Side-chain replacements in a nanobody against a PaaI family thioesterase

The surface this nanobody covers, on a PaaI family thioesterase from Alphaproteobacteria, is the end of a helix and the loop that follows it, flanked by nearby turns and both ends of the chain. It offers hydrophobic side chains, an aspartate, and backbone left accessible by several glycines.

Target sequence: MTPVDTQAALTDHFAPWVLELNLSVVSIDGSHTSTRMPLVPRLMRFGGIVSGQALTAQADTTMILALAGYVGDFVPAATVTLDTQFLRPGTGSAILCRARIIRAGKSLVFARAELSAEDTGKIVATATATLALP

Starting nanobody: QVQLVESGGGLVQAGGSLRLSCAASGSTSSIPRMGWYRQAPGKERELVAAIYRKLPLTYYADSVKGRFTISRDNAKNTVYLQMNSLKPEDTAVYYCAAKRRFRKEPYWGQGTQVTVSS

This is the structural model for those sequences.
């Protein structure tokens, strides 16, 4: 299974506005999933800083993809909580998001993500989520 | 790349029990989900039960809930279907299936006959 196969699945599993983030799947395996969000004007706030909404959407999407990578198939899970901390202004060419599953229980899955500026490698945000299994 | 061998089928009277086994071999570490389908003569193959490898999540068809239990032994790469309170309507060929990672078509076993007499 390759990132290209998972990239095509984005169209099938996410709302159309999420697709406007132009996420590309950099890697997806059983332990981590990474996406890249190019920084274009429609995602930016005054001062050329990426919006927190875009970062949060990338993190949520990437953690859902991490669940799929962990399982090896898409599971219709619902986000119950999503907590994002914004640590640095997001600037430069793109944001990289690396997510993993912390724990998969019977009803709930716990995930974590880190978002970094591609150009500097510095962390710009962190996120956690609780996902409910069907 | 994955081979599935079912066993445990047979003839049983209504109300009885059977335990089906499905042993998987080959590239088994990439199988996200295994399950059992059944096909009665003249009917379409239907999903009966499924179990995920990495999530504690199972599925059962409404017609078998409370009577059938799916389980697995990861060390043996084997999935079991315990079938209790069997009815003539459960008569079918039961097929083990192994879901392929991010692929529609699963690997299939050759099937094992289950016949429930009244």
């Amino acid at each position: 299974m390759t990132p290209v196969d998972t990239q095509a699945a984005l169209t099938d599993h996410f709302a159309p506005w999420v697709l406007e983030l132009n996420l590309s799947v950099v890697s997806i395996d059983g332990s981590h999933t990474s996406t890249r969000m190019p920084l274009v004007p429609r995602l930016m706030r005054f001062g050329g800083i990426v919006s927190g909404q875009a970062l949060t959407a990338q993190a949520d999407t990437t953690m859902i993809l991490a669940l799929a990578g962990y399982v090896g198939d898409f599971v219709p899970a619902a986000t119950v909580t999503l907590d994002t901390q914004f640590l640095r202004p997001g600037t430069g060419s793109a944001i990289l998001c690396r997510a993993r599953i912390i724990r998969a229980g019977k009803s709930l899955v716990f995930a974590r993500a880190e978002l970094s500026a591609e150009d500097t490698g510095k962390i710009v945000a962190t996120a956690t989520a609780t996902l409910a299994l069907p | 790349q994955v081979q599935l061998v079912e066993s445990g089928g047979g003839l049983v009277q209504a109300g009885g029990s059977l335990r089906l086994s499905c042993a998987a071999s080959g590239s088994t570490s990439s199988i996200p989900r295994m399950g059992w389908y059944r096909q009665a003569p003249g009917k379409e193959r239907e999903l009966v039960a499924a179990i995920y490898r990495k999530l504690p999540l199972t599925y059962y068809a409404d017609s078998v809930k409370g009577r059938f239990t799916i389980s697995r032994d990861n060390a043996k790469n084997t999935v079991y279907l315990q079938m209790n309170s069997l009815k003539p309507e459960d008569t079918a060929v039961y097929y083990c299936a192994a879901k392929r990672r991010f692929r529609k078509e699963p690997y299939w076993g050759q099937g094992t006959q289950v016949t429930v007499s009244s």

All structures and outcomes here are computed predictions for the interface, not measurements. Numbering runs sequentially along each chain and follows no antibody scheme. Each mutant is built on, and compared with, the best design so far, which I call the baseline. Residues belong to the nanobody unless marked as the target's.

1. K99R/F102Y changes two CDR3 residues. Lys99 forms a salt bridge with target Asp73, while Phe102 lies against target Met1, Ile28, Ala68 and Gly72 to Phe74, with a backbone hydrogen bond to that glycine. Against the target, this form is predicted to perform far worse than the baseline. No reliable pose emerges. The added hydroxyl may fit poorly among the ring's mostly nonpolar neighbours, though either replacement could be responsible.

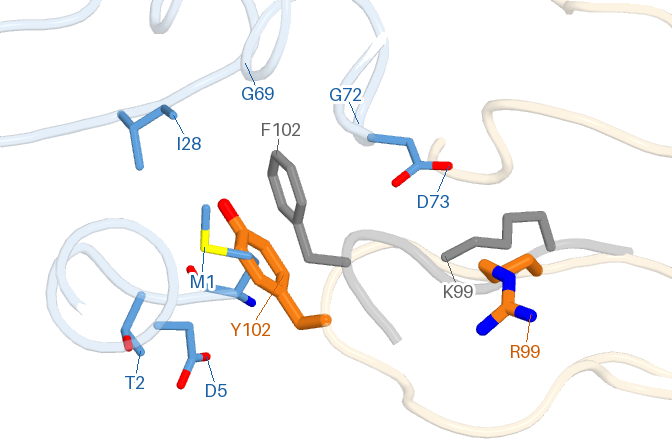
F102Y/K99R laid onto the earlier pose near target Met1, Ile28 and Asp73, with old side chains gray, new ones orange and target residues blue. Only one of the repeated predictions is pictured each time, with dashes for its possible hydrogen bonds; only those that persist from model to model count as bonds in the text.

2. L55W/K99H/R101L replaces Leu55 in CDR2, which touches target Val71, Val75 and Leu133, the salt-bridging Lys99, and Arg101, which hydrogen-bonds to the backbone of target Gly69. Carrying these replacements, the binder is greatly impaired in predicted binding. It cannot be placed with confidence. Tryptophan may overfill the hydrophobic patch, and leucine cannot supply arginine's side-chain hydrogen bond.

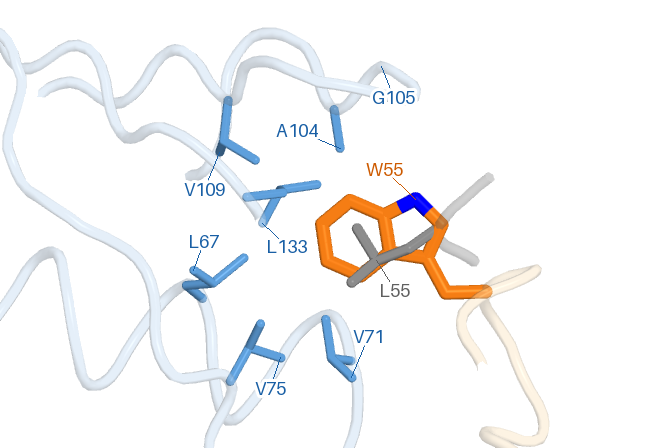
L55W beside target Val71, Val75 and Leu133.

3. P56S/L57F/R101S/F102L alters Pro56, which rests on target Gly105 and Lys106, and Leu57, which grazes target Pro134, along with the CDR3 pair around target Gly72. With these engineered in, the target is expected to find the binder a looser partner. Ser56 hydrogen-bonds to the backbone of target Lys106, Phe57 meets target Leu133 and Pro134, and Arg103 reaches target Ala8. However, Ser101 holds no lasting contact and Leu102 keeps only target Met1 and Phe74, so the CDR3 losses probably outweigh the gains.

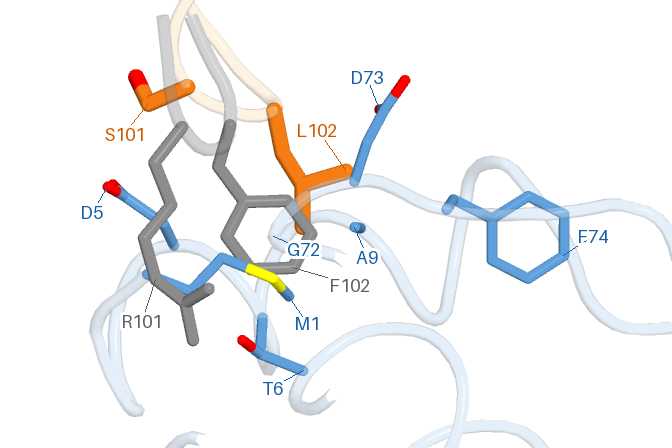
F102L/R101S near target Met1, Gly72, Asp73 and Phe74.

4. Y52A/L57I/F102E changes Tyr52, which leans on target Val71, Leu57 at the edge of target Pro134, and Phe102 beside the target's helix end. The sequence containing them is predicted to bind far more loosely, and it has no dependable pose. A plausible cause is the loss of two aromatic rings, with a charge placed where shedding water would be costly.

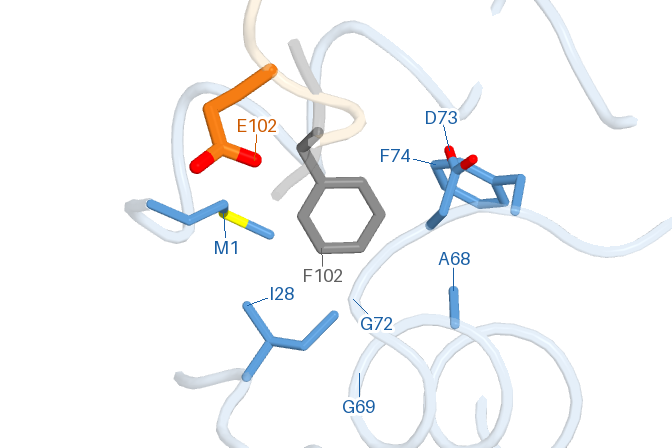
F102E laid onto the earlier pose among target Met1, Ile28, Ala68 and Phe74.

5. Y52V/P56L is confined to CDR2, at the contacts with target Val71 and with target Gly105 and Lys106. In the model, this form performs far worse than the baseline and finds no convincing position. Valine may be too short to stand in for tyrosine, or leucine may suit the loop poorly. The two effects cannot be separated.

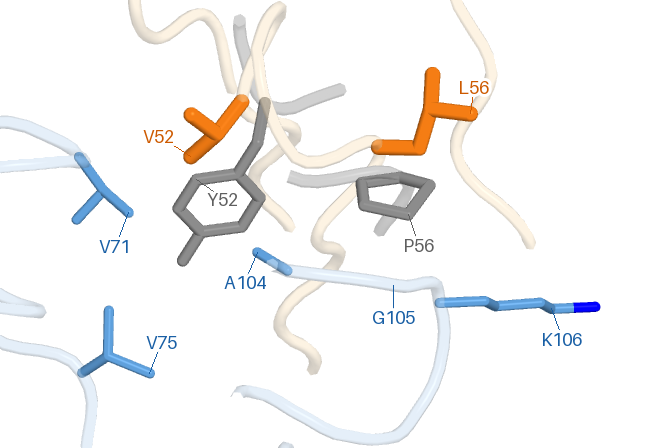
Y52V/P56L with target Val71, Val75, Gly105 and Lys106.

6. R33K/K54R exchanges basic residues. Arg33 in CDR1 pairs with target Asp73, and Lys54 lies against target Tyr70. Carrying both replacements, the binder is improved in predicted binding and becomes the baseline. Arg54 keeps the packing and adds hydrogen bonds to the backbone of target Gly30 and Tyr70, while Tyr52 gains target Val75. Lys33 has no stable contact in this model. The likely benefit is arginine's branched tip, which can donate to separate carbonyls, although K54R is not tested alone.

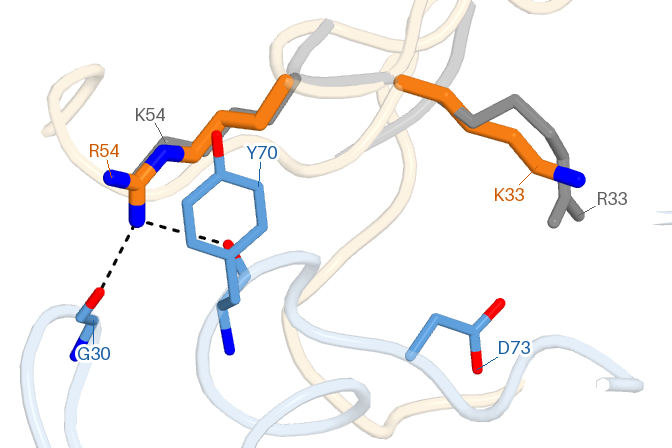
K54R/R33K with target Gly30, Tyr70 and Asp73.

7. P32S/L55V/P56F/R103S replaces Pro32 on target Gly72, Leu55 on the hydrophobic patch, Pro56 on target Gly105 and Lys106, and Arg103, now salt-bridged to target Asp5. With these built in, the target is predicted to find the binder a tighter partner, and all four are carried forward. Ser32 and Phe56 keep the prolines' partners, Val55 touches target Tyr70, Val71 and Leu133, and Ser103 loses the bridge. Tyr52 now packs against and hydrogen-bonds to target Asp73, and Leu57 reaches target Val75. CDR2 may be settling more closely as a whole.

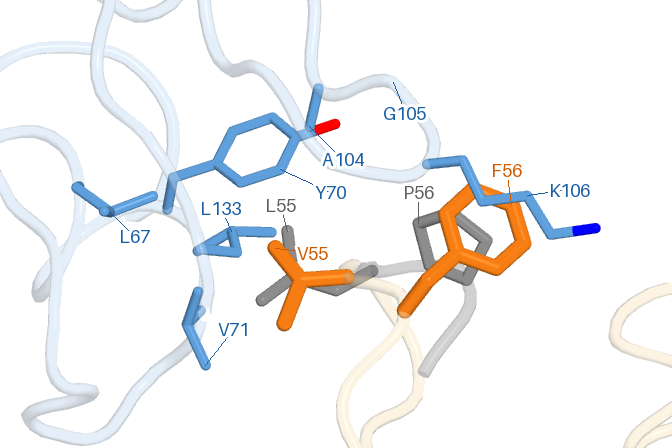
L55V/P56F against target Tyr70, Val71, Gly105, Lys106 and Leu133.

8. S32A/R54K/F56D/K104N changes Ser32 on target Gly72, the backbone-binding Arg54, Phe56 on target Gly105 and Lys106, and Lys104, which has no regular partner. This sequence is modelled to bind with about the same tightness, so the baseline stays. Ala32 keeps its contact, Lys54 loses the hydrogen bonds, Asp56 touches only target Lys106, and Asn104 stays free. An acid near that lysine might offset the losses, but no salt bridge appears, and the contacts do not explain the tie.

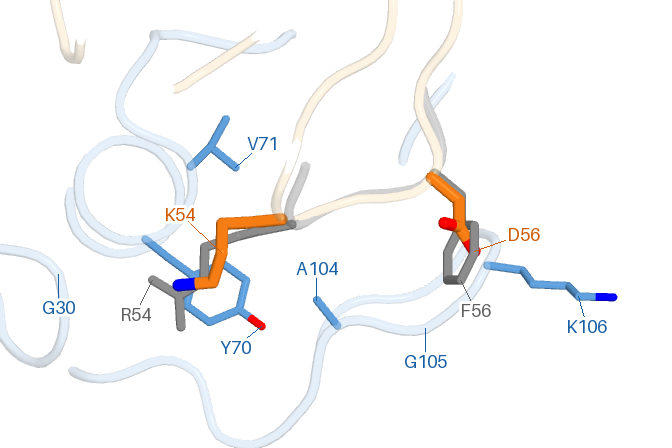
R54K/F56D near target Gly30, Tyr70 and Lys106.

9. S32E/L57F enlarges Ser32, next to target Gly72, and Leu57, which now spans target Val75, Leu133 and Pro134. This form is computed to perform far worse than the baseline, with no trustworthy pose. Phe57 is accommodated in mutant 3, so suspicion leans toward a glutamate near target Asp73, though that earlier mutant has a different CDR2.

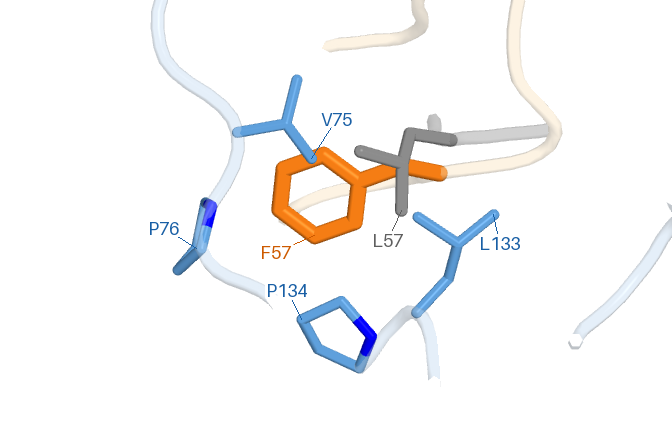
L57F beside target Val75, Pro76, Leu133 and Pro134.

10. T28V/K99N/E105T changes three residues with no persistent target contact, Lys99 having lost its original salt bridge by now. Carrying them, the binder is improved in modelled binding and becomes the baseline. None of the new side chains engages the target either, so direct contacts offer no explanation. An effect on loop shape is possible.

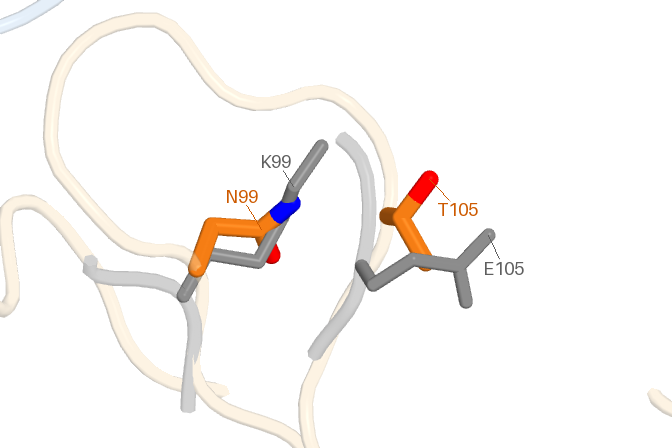
K99N/E105T, with no target residue close enough to draw.

11. S32L/V55Y adds bulk at Ser32, on target Gly72, and at Val55, among target Tyr70, Val71 and Leu133. With this pair, the target is expected to find the binder a much looser partner. The binding position is uncertain. Crowding is a reasonable guess, and would agree with the tryptophan at position 55 in mutant 2.

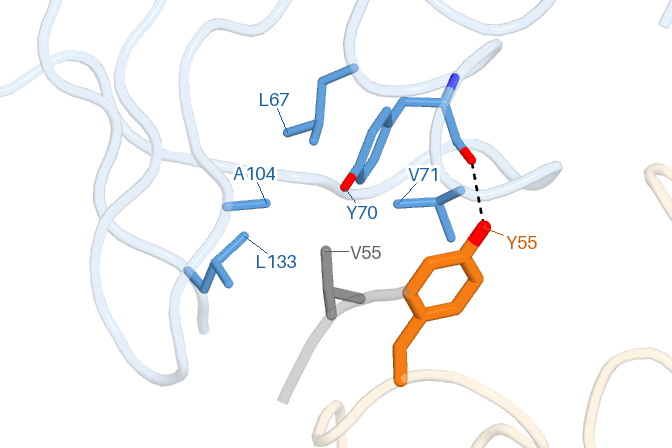
V55Y among target Leu67, Tyr70, Val71 and Leu133.

12. V55L/F56S/L57P/R101K rewrites the CDR2 stretch covering target Val71, Lys106 and Leu133, and replaces Arg101, bonded to target Gly69. The resulting sequence is predicted to bind far more loosely and yields no well-defined complex. Leu55 fits in the starting design, so likelier causes are proline distorting CDR2 or lysine failing to reproduce arginine's hydrogen bond.

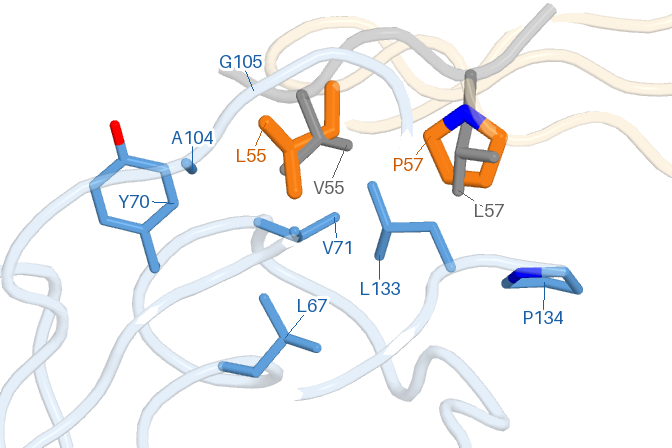
V55L/L57P with target Tyr70, Val71, Leu133 and Pro134.

13. S32R/F56L/F102Y changes Ser32 and Phe102, which both touch target Gly72, and Phe56 on target Gly105 and Lys106. This form's predicted performance is far worse than the baseline's. Arg32 bridges to target Asp73, but Lys33 loses the bridge it makes there in the current baseline. Leu56 keeps only target Lys106, and Tyr52 leaves target Val75, though Arg101 gains a bond to the backbone of target Tyr70. Tyr102 retains its backbone hydrogen bond yet touches only target Met1 and Gly72, suggesting that the hydroxyl keeps the ring from seating.

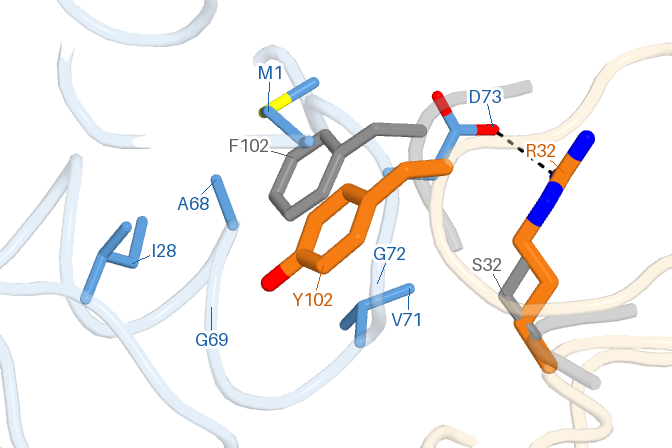
F102Y/S32R near target Met1, Ile28, Gly72 and Asp73.

14. R101H/F102K replaces the CDR3 pair that grips target Gly69, Gly72 and their neighbours. Carrying it, the binder is severely impaired in computed binding. His101 preserves arginine's contacts and adds a bond to the backbone of target Met1. Lys102 touches only target Met1 and Thr2 and loses the backbone hydrogen bond, while Ser32 and Tyr52 slip off target Gly72 and Val75, respectively. The missing phenyl ring is the likeliest cause.

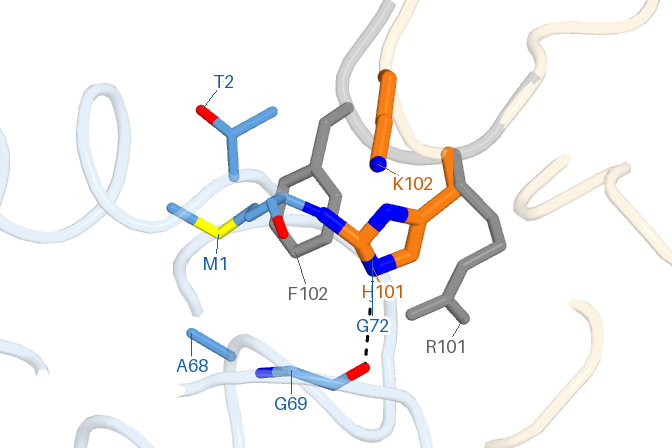
F102K/R101H, with the old binder laid onto the new pose, near target Met1, Thr2, Gly69 and Gly72.

15. R54I/F56W/L57G changes Arg54, bonded to target Gly30 and Tyr70, Phe56 on target Gly105 and Lys106, and Leu57 by the target's C-terminus. With these introduced, the target is predicted to find the binder a far looser partner. Ile54 touches target Tyr70 and Val71 without hydrogen bonds, Trp56 keeps only target Lys106, and Gly57 hardly reaches the surface. Tyr52 trades its bond to target Asp73 for one to the backbone of target Phe74, a residue Phe102 no longer touches. A new backbone bond from Thr58 to target Pro134 apparently cannot make up for these losses.

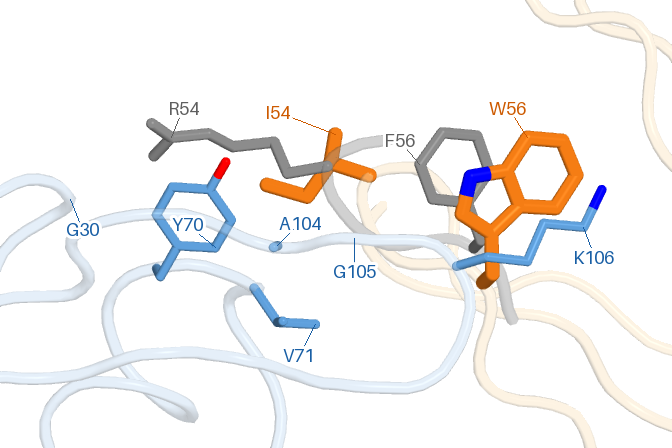
R54I/F56W with target Gly30, Tyr70, Val71 and Lys106.

16. Y52Q/R54F/L57P/R100Y replaces Tyr52 on target Val71, Asp73 and Val75, Arg54 on target Tyr70, Leu57 on target Leu133 and Pro134, and Arg100, which just brushes target Gly72. This sequence is expected to bind much more loosely, and its placement is unresolved. Disturbing three CDR2 contacts together probably removes too much packing and hydrogen bonding.

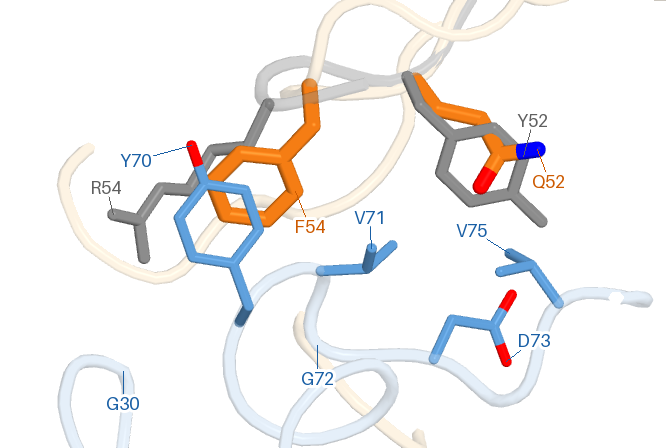
R54F/Y52Q laid onto the earlier pose by target Gly30, Tyr70, Val71 and Asp73.

17. Y52F/R54D/F102G removes the hydroxyl of Tyr52, a hydrogen-bond partner of target Asp73, reverses the charge of Arg54 beside target Gly30 and Tyr70, and strips away the Phe102 ring at the helix end. This form is predicted to perform far worse than the baseline, with no credible pose. Presumably aspartate cannot donate to the backbone carbonyls, and glycine leaves the ring's site empty.

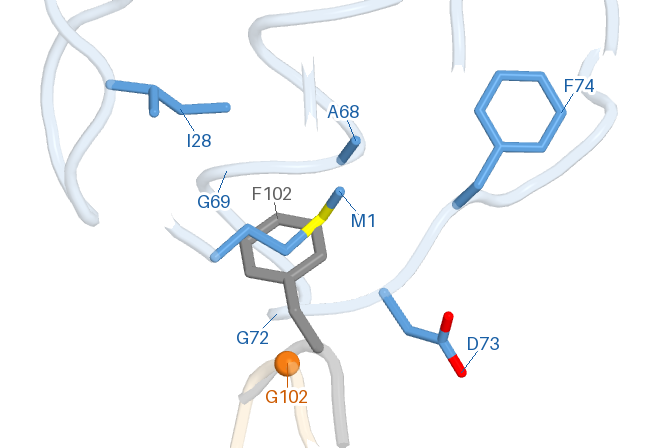
F102G among target Met1, Ile28, Ala68, Gly72 and Phe74.

The best design overall is mutant 10, which carries T28V/P32S/R33K/K54R/L55V/P56F/K99N/R103S/E105T and is predicted to bind far better than the starting nanobody, with a confidently modelled interface.

Final nanobody: QVQLVESGGGLVQAGGSLRLSCAASGSVSSISKMGWYRQAPGKERELVAAIYRRVFLTYYADSVKGRFTISRDNAKNTVYLQMNSLKPEDTAVYYCAANRRFSKTPYWGQGTQVTVSS

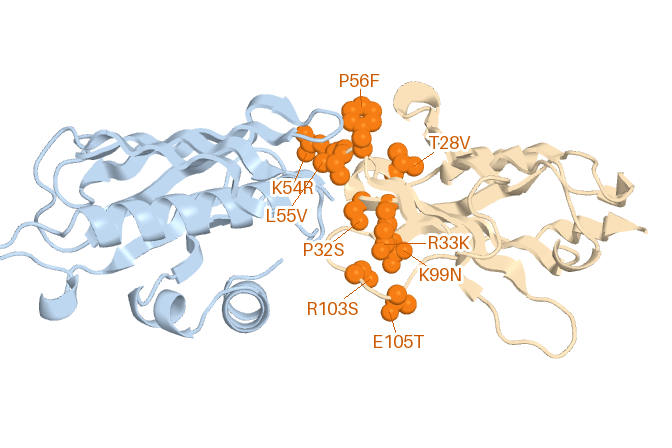
The final complex, with the target pale blue, the binder pale orange and side chains that differ from the start as orange spheres.

So what does this target want? The predictions favor phenylalanine at 102, seated against target Met1, Ala68, Gly69 and Gly72 to Phe74, with Arg101 bonding to the backbone beside it. In CDR2 they favor Tyr52 across target Val71, Asp73 and Val75, a modest aliphatic residue at 55, and leucine at 57 against the target's C-terminus. Position 54 suits a long, basic side chain, with arginine reaching the target backbone and lysine apparently tolerable. In CDR1, a small residue at 32 fits against target Gly72, and a basic one at 33 can pair with target Asp73. Position 56 looks more permissive, since phenylalanine and aspartate appear in comparable designs.

The predictions argue against replacing Phe102, even with tyrosine, and against losing Tyr52 or Arg101. They also disfavor large residues at 32, aromatics at 55, nonpolar or acidic residues at 54, and proline or glycine at 57. Every mutant combines replacements, so each of these preferences is an inference from the overall pattern.